The target was the chaperone protein Skp from Enterobacteriaceae.

Target sequence: MKKWTYILSMVIWITQISPVDAEDKIAIVNISNIFQQSSQRAKIIKQLEYEFKDRATELEKMEHDLQMKIQTLQRDGATMKTIERSELEKSLINQREIFSNKAKEFQQENHSRQTEERDKILNMIQNVVTNVAKKENYDIVIDTNAVLYHSIRVTDITNSVMKQVG

Starting binder sequence: DDDDSEGSFAFFALAIFFFRMMLIYLEIAILLRRLADDDLDDDEIEELAKKLVRLVKAAAKLMEEFFDEYEFGDDFDDFDDFDDDDDD

The predicted pose of the binder on its target:
């Protein structure tokens, strides 16, 4: 009875030791939703509209001028003198090249500026996510768009982050 | 409506893209008329043919640039490994 009593007691002790789990506290956040609704995004859109206004107006004027020449060629081209038609066609070709170069520069520069400002907003949102996570003791925050499934126990902090992004 | 100002620039960029494509096709039509209407010597024919090739390439390049630069092409950047090393 003595040896078995110790063995049975040892088994009971082992089964009564609860595992101490250090559970990571995980949250999810919808970065895209916060970005789309941010007031900083609305402000940057207006800033970029102002920044590019004059160049957009220049392109519109060049487009209008080209359209007028195209209409003249379409309307009158078959009855024009050969030299008049040739001069109009040469003018169109030259103006197309100038327009295309300016339009390309505009689109590249506008895209670059949008990317720069988008990155600034995303960095600001990341900082807010970090602050909320530290304040609320989350160990990991995952973008909702990277998550295939989560239970109701996983906290969505999108609204908390959005309030601070403001 | 849920239109944002980012959509406004996208509409402007789309309008510019179509207009630039139309201008290239107009210039191609001009070149084709020149080839059809005149008795050109061999040097003139060769020069117009070279210009025609450049215009077709410019149209393809414009389509590639538009899809790469706007959200239509965000998922297609990995397909640009068809590079220009056809110097053989």
């Amino acid at each position: 009875m003595k040896k078995w009593t110790y063995i049975l007691s040892m088994v009971i002790w082992i089964t009564q030791i609860s595992p101490v789990d250090a559970e990571d506290k995980i949250a999810i956040v919808n970065i895209s939703n916060i970005f789309q609704q941010s007031s900083q995004r609305a402000k940057i859109i207006k800033q970029l509209e102002y920044e590019f206004k004059d160049r957009a107006t220049e392109l519109e004027k060049m487009e209008h001028d080209l359209q007028m020449k195209i209409q003249t060629l379409q309307r009158d081209g078959a009855t024009m003198k050969t030299i008049e038609r040739s001069e109009l066609e040469k003018s169109l070709i030259n103006q197309r090249e100038i327009f295309s170069n300016k339009a390309k520069e505009f689109q590249q520069e506008n895209h670059s500026r949008q990317t720069e400002e988008r990155d600034k907003i995303l960095n600001m949102i990341q900082n807010v996510v970090t602050n909320v996570a530290k304040k609320e003791n989350y160990d990991i925050v995952i973008d909702t768009n990277a998550v295939l499934y989560h239970s109701i126990r996983v906290t969505d902090i999108t609204n908390s982050v959005m309030k601070q992004v403001g | 409506d849920d239109d944002d100002s980012e959509g406004s620039f996208a509409f402007f960029a789309l309008a510019i893209f179509f207009f630039r494509m139309m201008l290239i096709y107009l210039e191609i039509a001009i070149l084709l008329r020149r080839l059809a209407d005149d008795d050109l010597d061999d040097d003139e024919i060769e020069e117009l043919a070279k210009k025609l090739v450049r215009l077709v390439k410019a149209a393809a390049k414009l389509m590639e640039e538009f899809f790469d630069e706007y959200e239509f092409g965000d998922d297609f950047d990995d397909f640009d490994d068809f590079d220009d090393d056809d110097d053989d």

All structures and all effects on binding described here were computed, and none was measured in an experiment.

## Variant 1

F9Y/F19K/L23Q/E69D was predicted to be a large loss for binding relative to the starting design, which remained the baseline. Binder F9 had rested on target L48, E49, F52 and F106, binder F19 on target E63, L66, Q67 and F99, and binder L23 on target R96. Binder E69 had hydrogen-bonded to target H111. The variant could not be placed reliably, possibly because polar groups replaced nonpolar contact surface, but no single edit could be blamed.

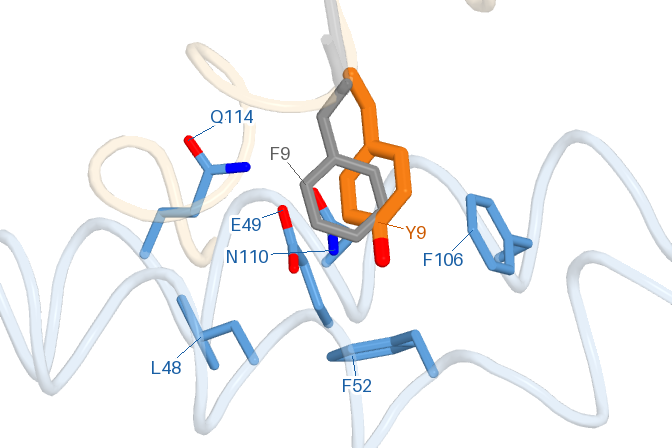
F9Y laid onto the earlier pose near target L48, F52 and F106, with the old side chain gray, the new one orange and target residues blue. The close-ups each come from a single predicted structure, whose polar contacts are dashed; the text follows the consensus of the predictions, so the two can differ.

## Variant 2

L31Y likely made the design a tighter binder. Leucine at this first-helix position had made no lasting contact, whereas tyrosine lay against target I93. The longer aromatic side chain appeared to reach nonpolar surface that leucine could not. This variant became the baseline.

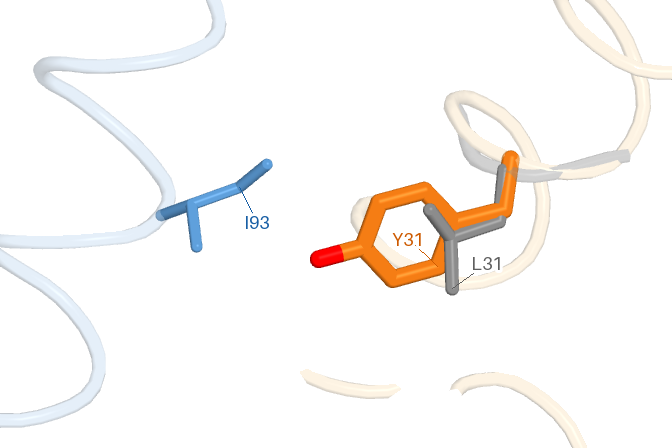
L31Y beside target I93.

## Variant 3

Adding L23N to the binder was expected to make binding much weaker, and it was not kept. Binder L23 had packed against target R96, but with asparagine no dependable complex emerged. This single edit suggested that the position needed a nonpolar side chain, since burying an amide costs hydrogen bonds to water.

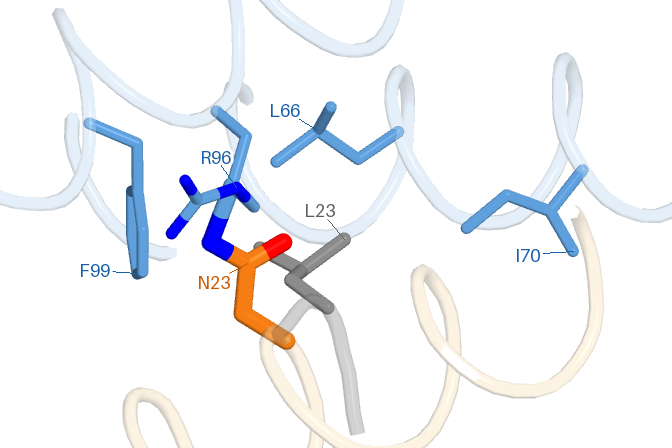
L23N among target L66, I70, R96 and F99.

## Variant 4

F12M/R20Q/L55Y made predicted binding much weaker and was discarded. Binder F12 had covered target A56, L59, E60 and F106, and binder R20 had leaned on target F99. L55, in the binder's second helix, had only grazed target R96. The variant's position on the target was uncertain. Losing the broad F12 ring was a plausible cause, though it was not separated from the other edits.

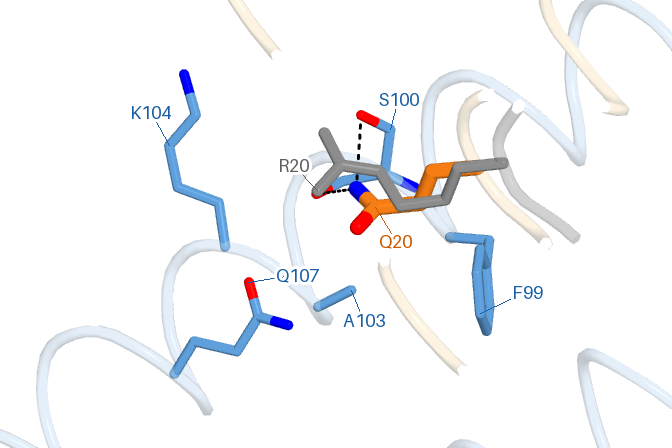
R20Q near target F99, A103, K104 and Q107.

## Variant 5

F17Y was predicted to be binding-neutral. Neither ring at this binder position engaged the target consistently, so the added hydroxyl had no evident partner. Binder I24 gained a contact with target R96 without a clear benefit, and the baseline was retained.

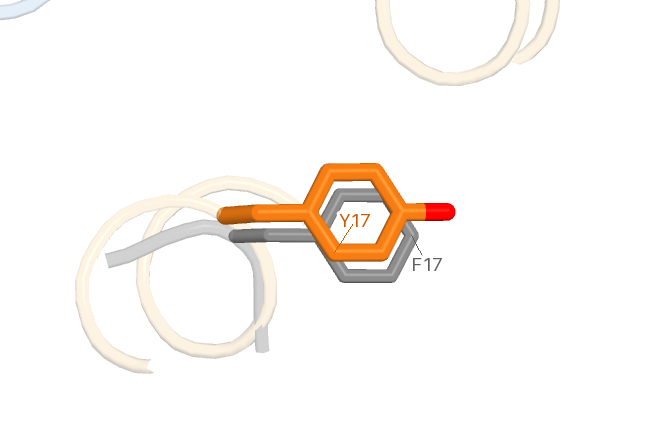
F17Y, with no target residue close enough to be drawn.

## Variant 6

I16N/R20M/L23I/I30K likely made the design a far looser binder than the baseline, which stood. Binder I16 and R20 had contacted target F99, binder L23 target R96, and binder I30 target E89 and I93. No trustworthy arrangement was found after the edits. Asparagine and lysine put polar groups into former packing sites, which may have contributed.

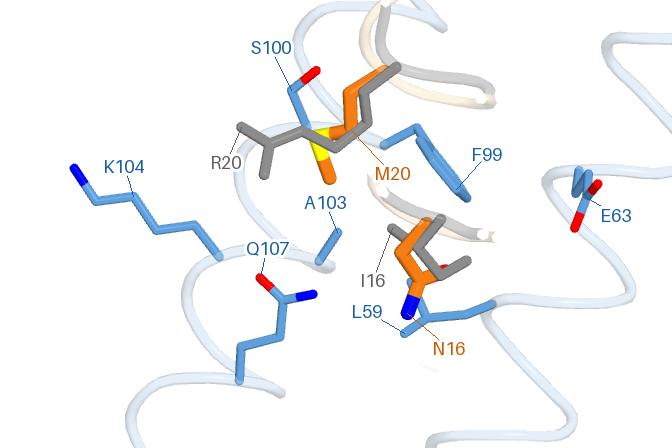
R20M and I16N laid onto the earlier pose near target L59, F99 and A103.

## Variant 7

Adding F9M/I16L/E69Y was expected to make binding tighter, and all three edits were carried forward. In the baseline, binder F9 had packed only on target E49, while M9 also reached target F52 and A56. Binder I16 had touched target F99, and L16 extended this to target A103, F106 and Q107. Binder E69 had merely brushed target Q107 and H111, whereas Y69 packed on both and hydrogen-bonded to the backbone of target Q107 and Q108.

Nearby, the backbone of binder A13 gained a hydrogen bond to target Q107, and binder R20 settled against target A103 and K104. Flexible methionine and differently branched leucine may have fitted the helical surface more closely, but the gain could be assigned only to the set.

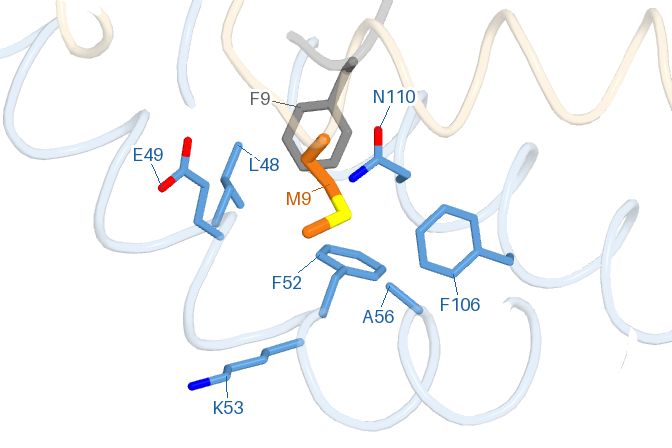
F9M near target L48, E49, F52 and A56.

## Variant 8

I30V made predicted binding much weaker and was not adopted. Valine packed on target E89 as isoleucine had, and binder Y69 even gained a hydrogen bond to target N110. The contacts did not explain so large a drop from the removal of one methylene group.

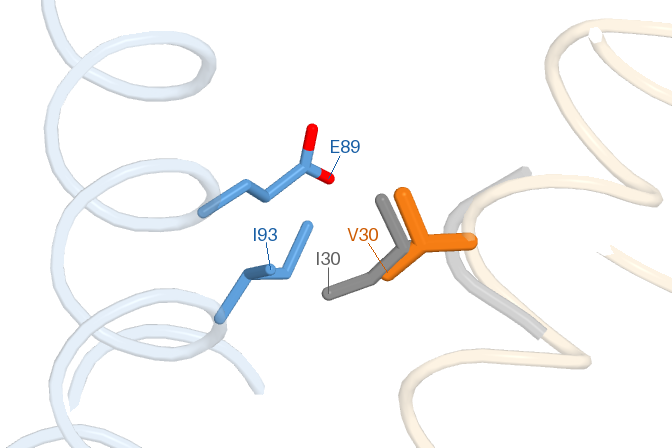
I30V beside target E89 and I93.

## Variant 9

F17Y, tested on the newer baseline, was predicted to be binding-neutral. Binder position 17 now lay against target Q107, and either ring made that contact. Binder A13 picked up target F106, while binder Y69 lost its packing on target Q107. The hydroxyl appeared to add little, and the baseline was unchanged.

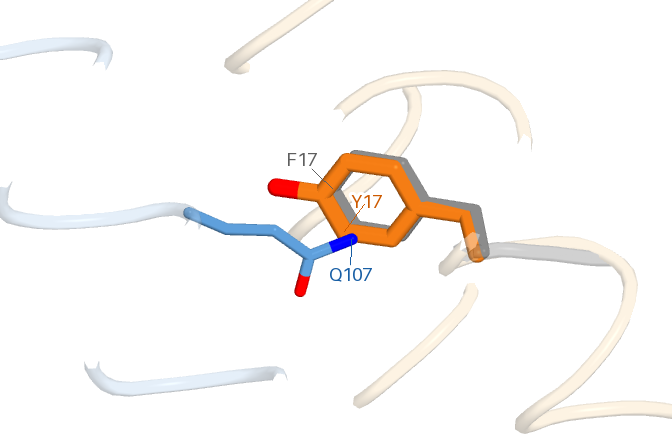
F17Y beside target Q107.

## Variant 10

F12S/F17Y/L23A/I24A likely made the design a far looser binder and was set aside, with no reliable model of the complex. Because F17Y alone had been neutral, the truncations were the likelier cause. Serine removed the binder ring covering target A56, L59, E60 and F106. The alanines shortened binder L23, which had packed on target R96 and F99, and binder I24, which had only skimmed target R96.

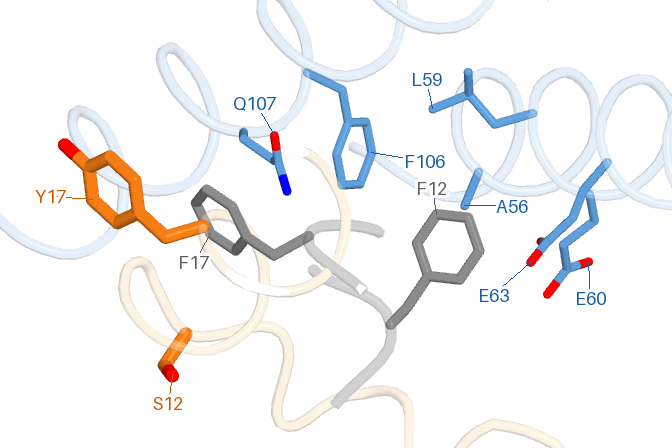
F12S and F17Y laid onto the earlier pose near target L59, F106 and Q107.

## Variant 11

Adding D4W/L16P/R33K was expected to make binding much weaker, so the baseline was kept. Binder D4 had lacked a stable contact, binder L16 had sat among target F99, A103, F106 and Q107, and binder R33 had formed a salt bridge with target E89 near the like-charged target R85. The new binding geometry was unresolved. Proline was the leading suspect, though not isolated, because it removed leucine's bulk and cannot donate a helical backbone hydrogen bond.

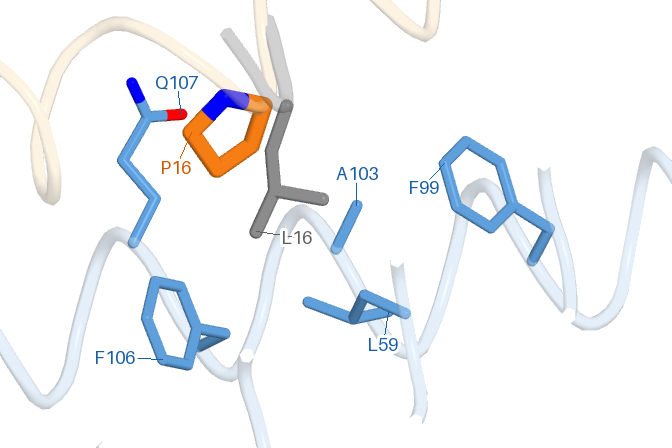
L16P near target F99, A103, F106 and Q107.

## Variant 12

L16Q/R20K/L26F made predicted binding much weaker and was dropped. Binder Q16 gave up leucine's contacts and only grazed target L59. Binder R20 had packed on target F99, A103 and K104 and hydrogen-bonded to target Q107, whereas K20 made only glancing contacts. Binder F26 added target L73, Q74 and L92 to leucine's contact with target I70.

The binder also shifted. Its L23 gained target L66, but its F12 lost target L59 and E60, and its A13 lost the hydrogen bond to target Q107. New packing further along the helix apparently did not offset these central losses.

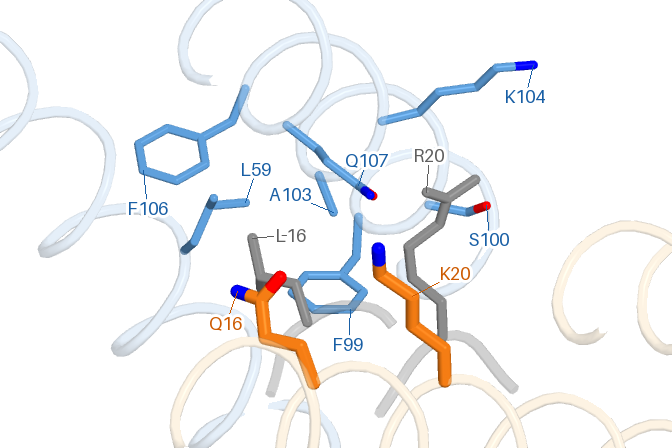
R20K and L16Q near target L59, F99, A103 and Q107.

## Variant 13

M9Q/L55N/A59I was predicted to be a loss for binding and was not retained. Binder Q9 kept target E49 and hydrogen-bonded to the backbone of target I45, but lost methionine's packing on target F52 and A56. Binder position 55 still only brushed target R96, and binder position 59 still had no persistent contact. The binder moved, separating its F12 from target L59 and its Y69 from target Q107. The hydrogen bond seemed a poor trade for nonpolar packing, although the second-helix edits may have acted indirectly.

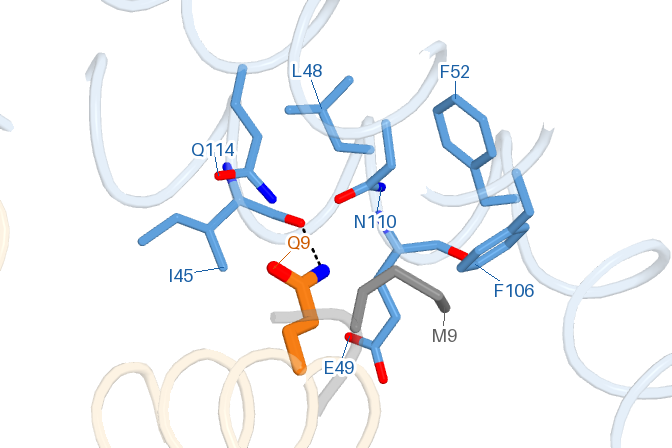
M9Q near target I45, E49 and F52.

## Variant 14

D2A/S8R/A13N/F17Y likely made the design a tighter binder, and it became the baseline. Binder A2 packed on target A42 and K46, where aspartate had made no steady contact. Binder R8 replaced serine's hydrogen bond to target E49 with a salt bridge. Binder N13 kept the backbone hydrogen bond to target Q107 and added one through its side chain, while binder Y17 contacted Q107 as phenylalanine had.

Binder S5 gained packing on target E49, and binder M9 on target I45 and L48. Conversely, binder L16 lost target F99 and A103, and binder R20 lost target F99. With F17Y previously neutral, the gain probably arose among the other three edits, through better polar pairing and a closer-fitting N-terminus.

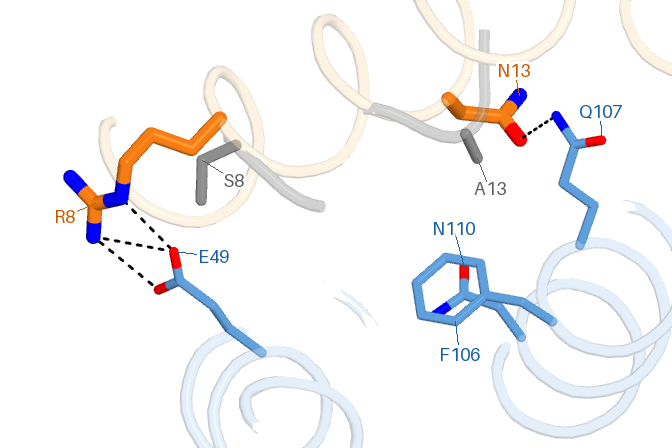
A13N and S8R with target E49, F106 and Q107.

## Variant 15

Adding E6A was expected to leave binding about the same, and the baseline was retained. Alanine kept the packing on target I45 but gave up binder E6's salt bridge with target R41. That ion pair may have been worth little, as is common where water competes for both charges.

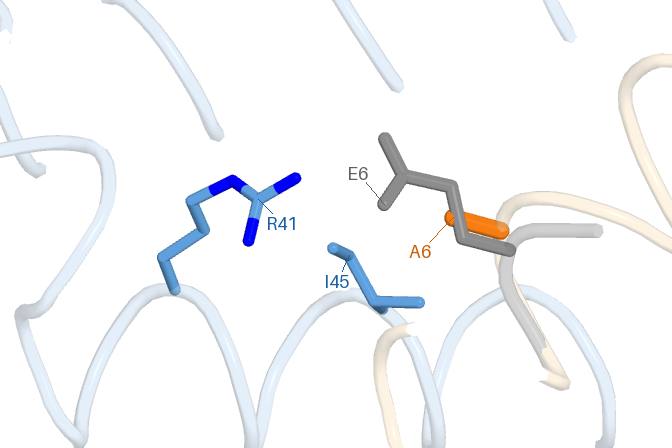
E6A beside target R41 and I45.

## Variant 16

L23V made no appreciable difference to predicted binding and was not carried forward. Valine preserved the packing on target R96 and F99. Binder L16 regained target F99 and A103, and binder R20 regained target F99, while binder E65 lost its salt bridge with target K104. Set against L23N, this suggested that nonpolar character mattered more here than leucine's exact size.

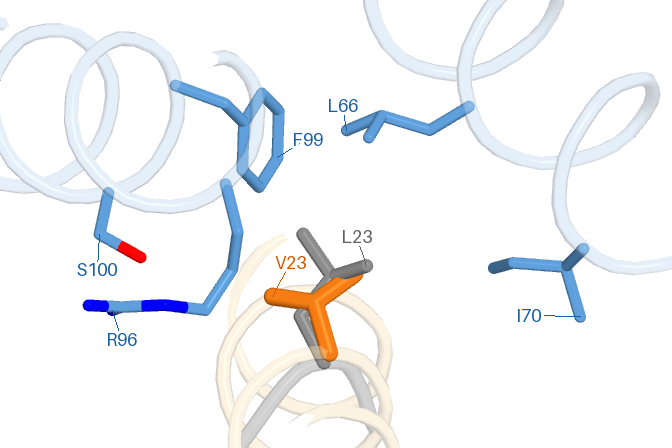
L23V near target L66, R96 and F99.

## Final design

Variant 14 was the best design overall, with far stronger predicted binding than the start and a confidently modelled interface. It carried D2A/S8R/F9M/A13N/I16L/F17Y/L31Y/E69Y.

Final binder sequence: DADDSEGRMAFFNLALYFFRMMLIYLEIAIYLRRLADDDLDDDEIEELAKKLVRLVKAAAKLMEEFFDYYEFGDDFDDFDDFDDDDDD

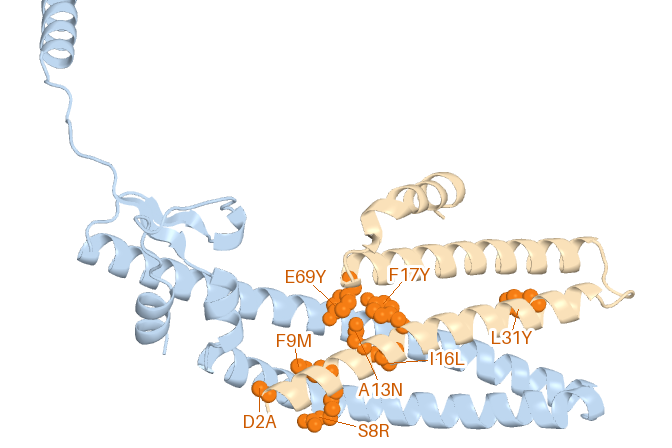
The final complex, with the target pale blue, the binder pale orange and side chains that differ from the start as orange spheres.

## What the predictions favored

The predictions favored a long binder helix with a largely nonpolar face laid along the target's helices. Binder M9 covered target I45 and L48, binder F12 and L16 met target L59 and F106, and binder F19 and L23 met target F99. Further along, binder M22 and L26 rested on target I70, and binder I30 and Y31 on target I93. Single edits supported tyrosine at binder position 31, isoleucine over valine at 30, and leucine or valine over asparagine at 23. Evidence for flexible methionine at 9, aromatic rings at 12 and 19, and leucine at 16 came only from contacts and combined edits.

Polar side chains suited sites with a matching partner. Binder R8 paired with target E49, binder E27 with target R96, and binder R34 with target E89, while binder N13 and R20 hydrogen-bonded to target Q107. The second helix added Y69 against target H111. The charge at binder position 6 and the hydroxyl at 17 appeared dispensable.

The predictions argued against polar side chains at binder positions 9, 16, 19, 23 and 30, against shrinking F12 or I30, against replacing R20, and against proline within the contact helix. Of these cautions, only L23N and I30V were tested alone.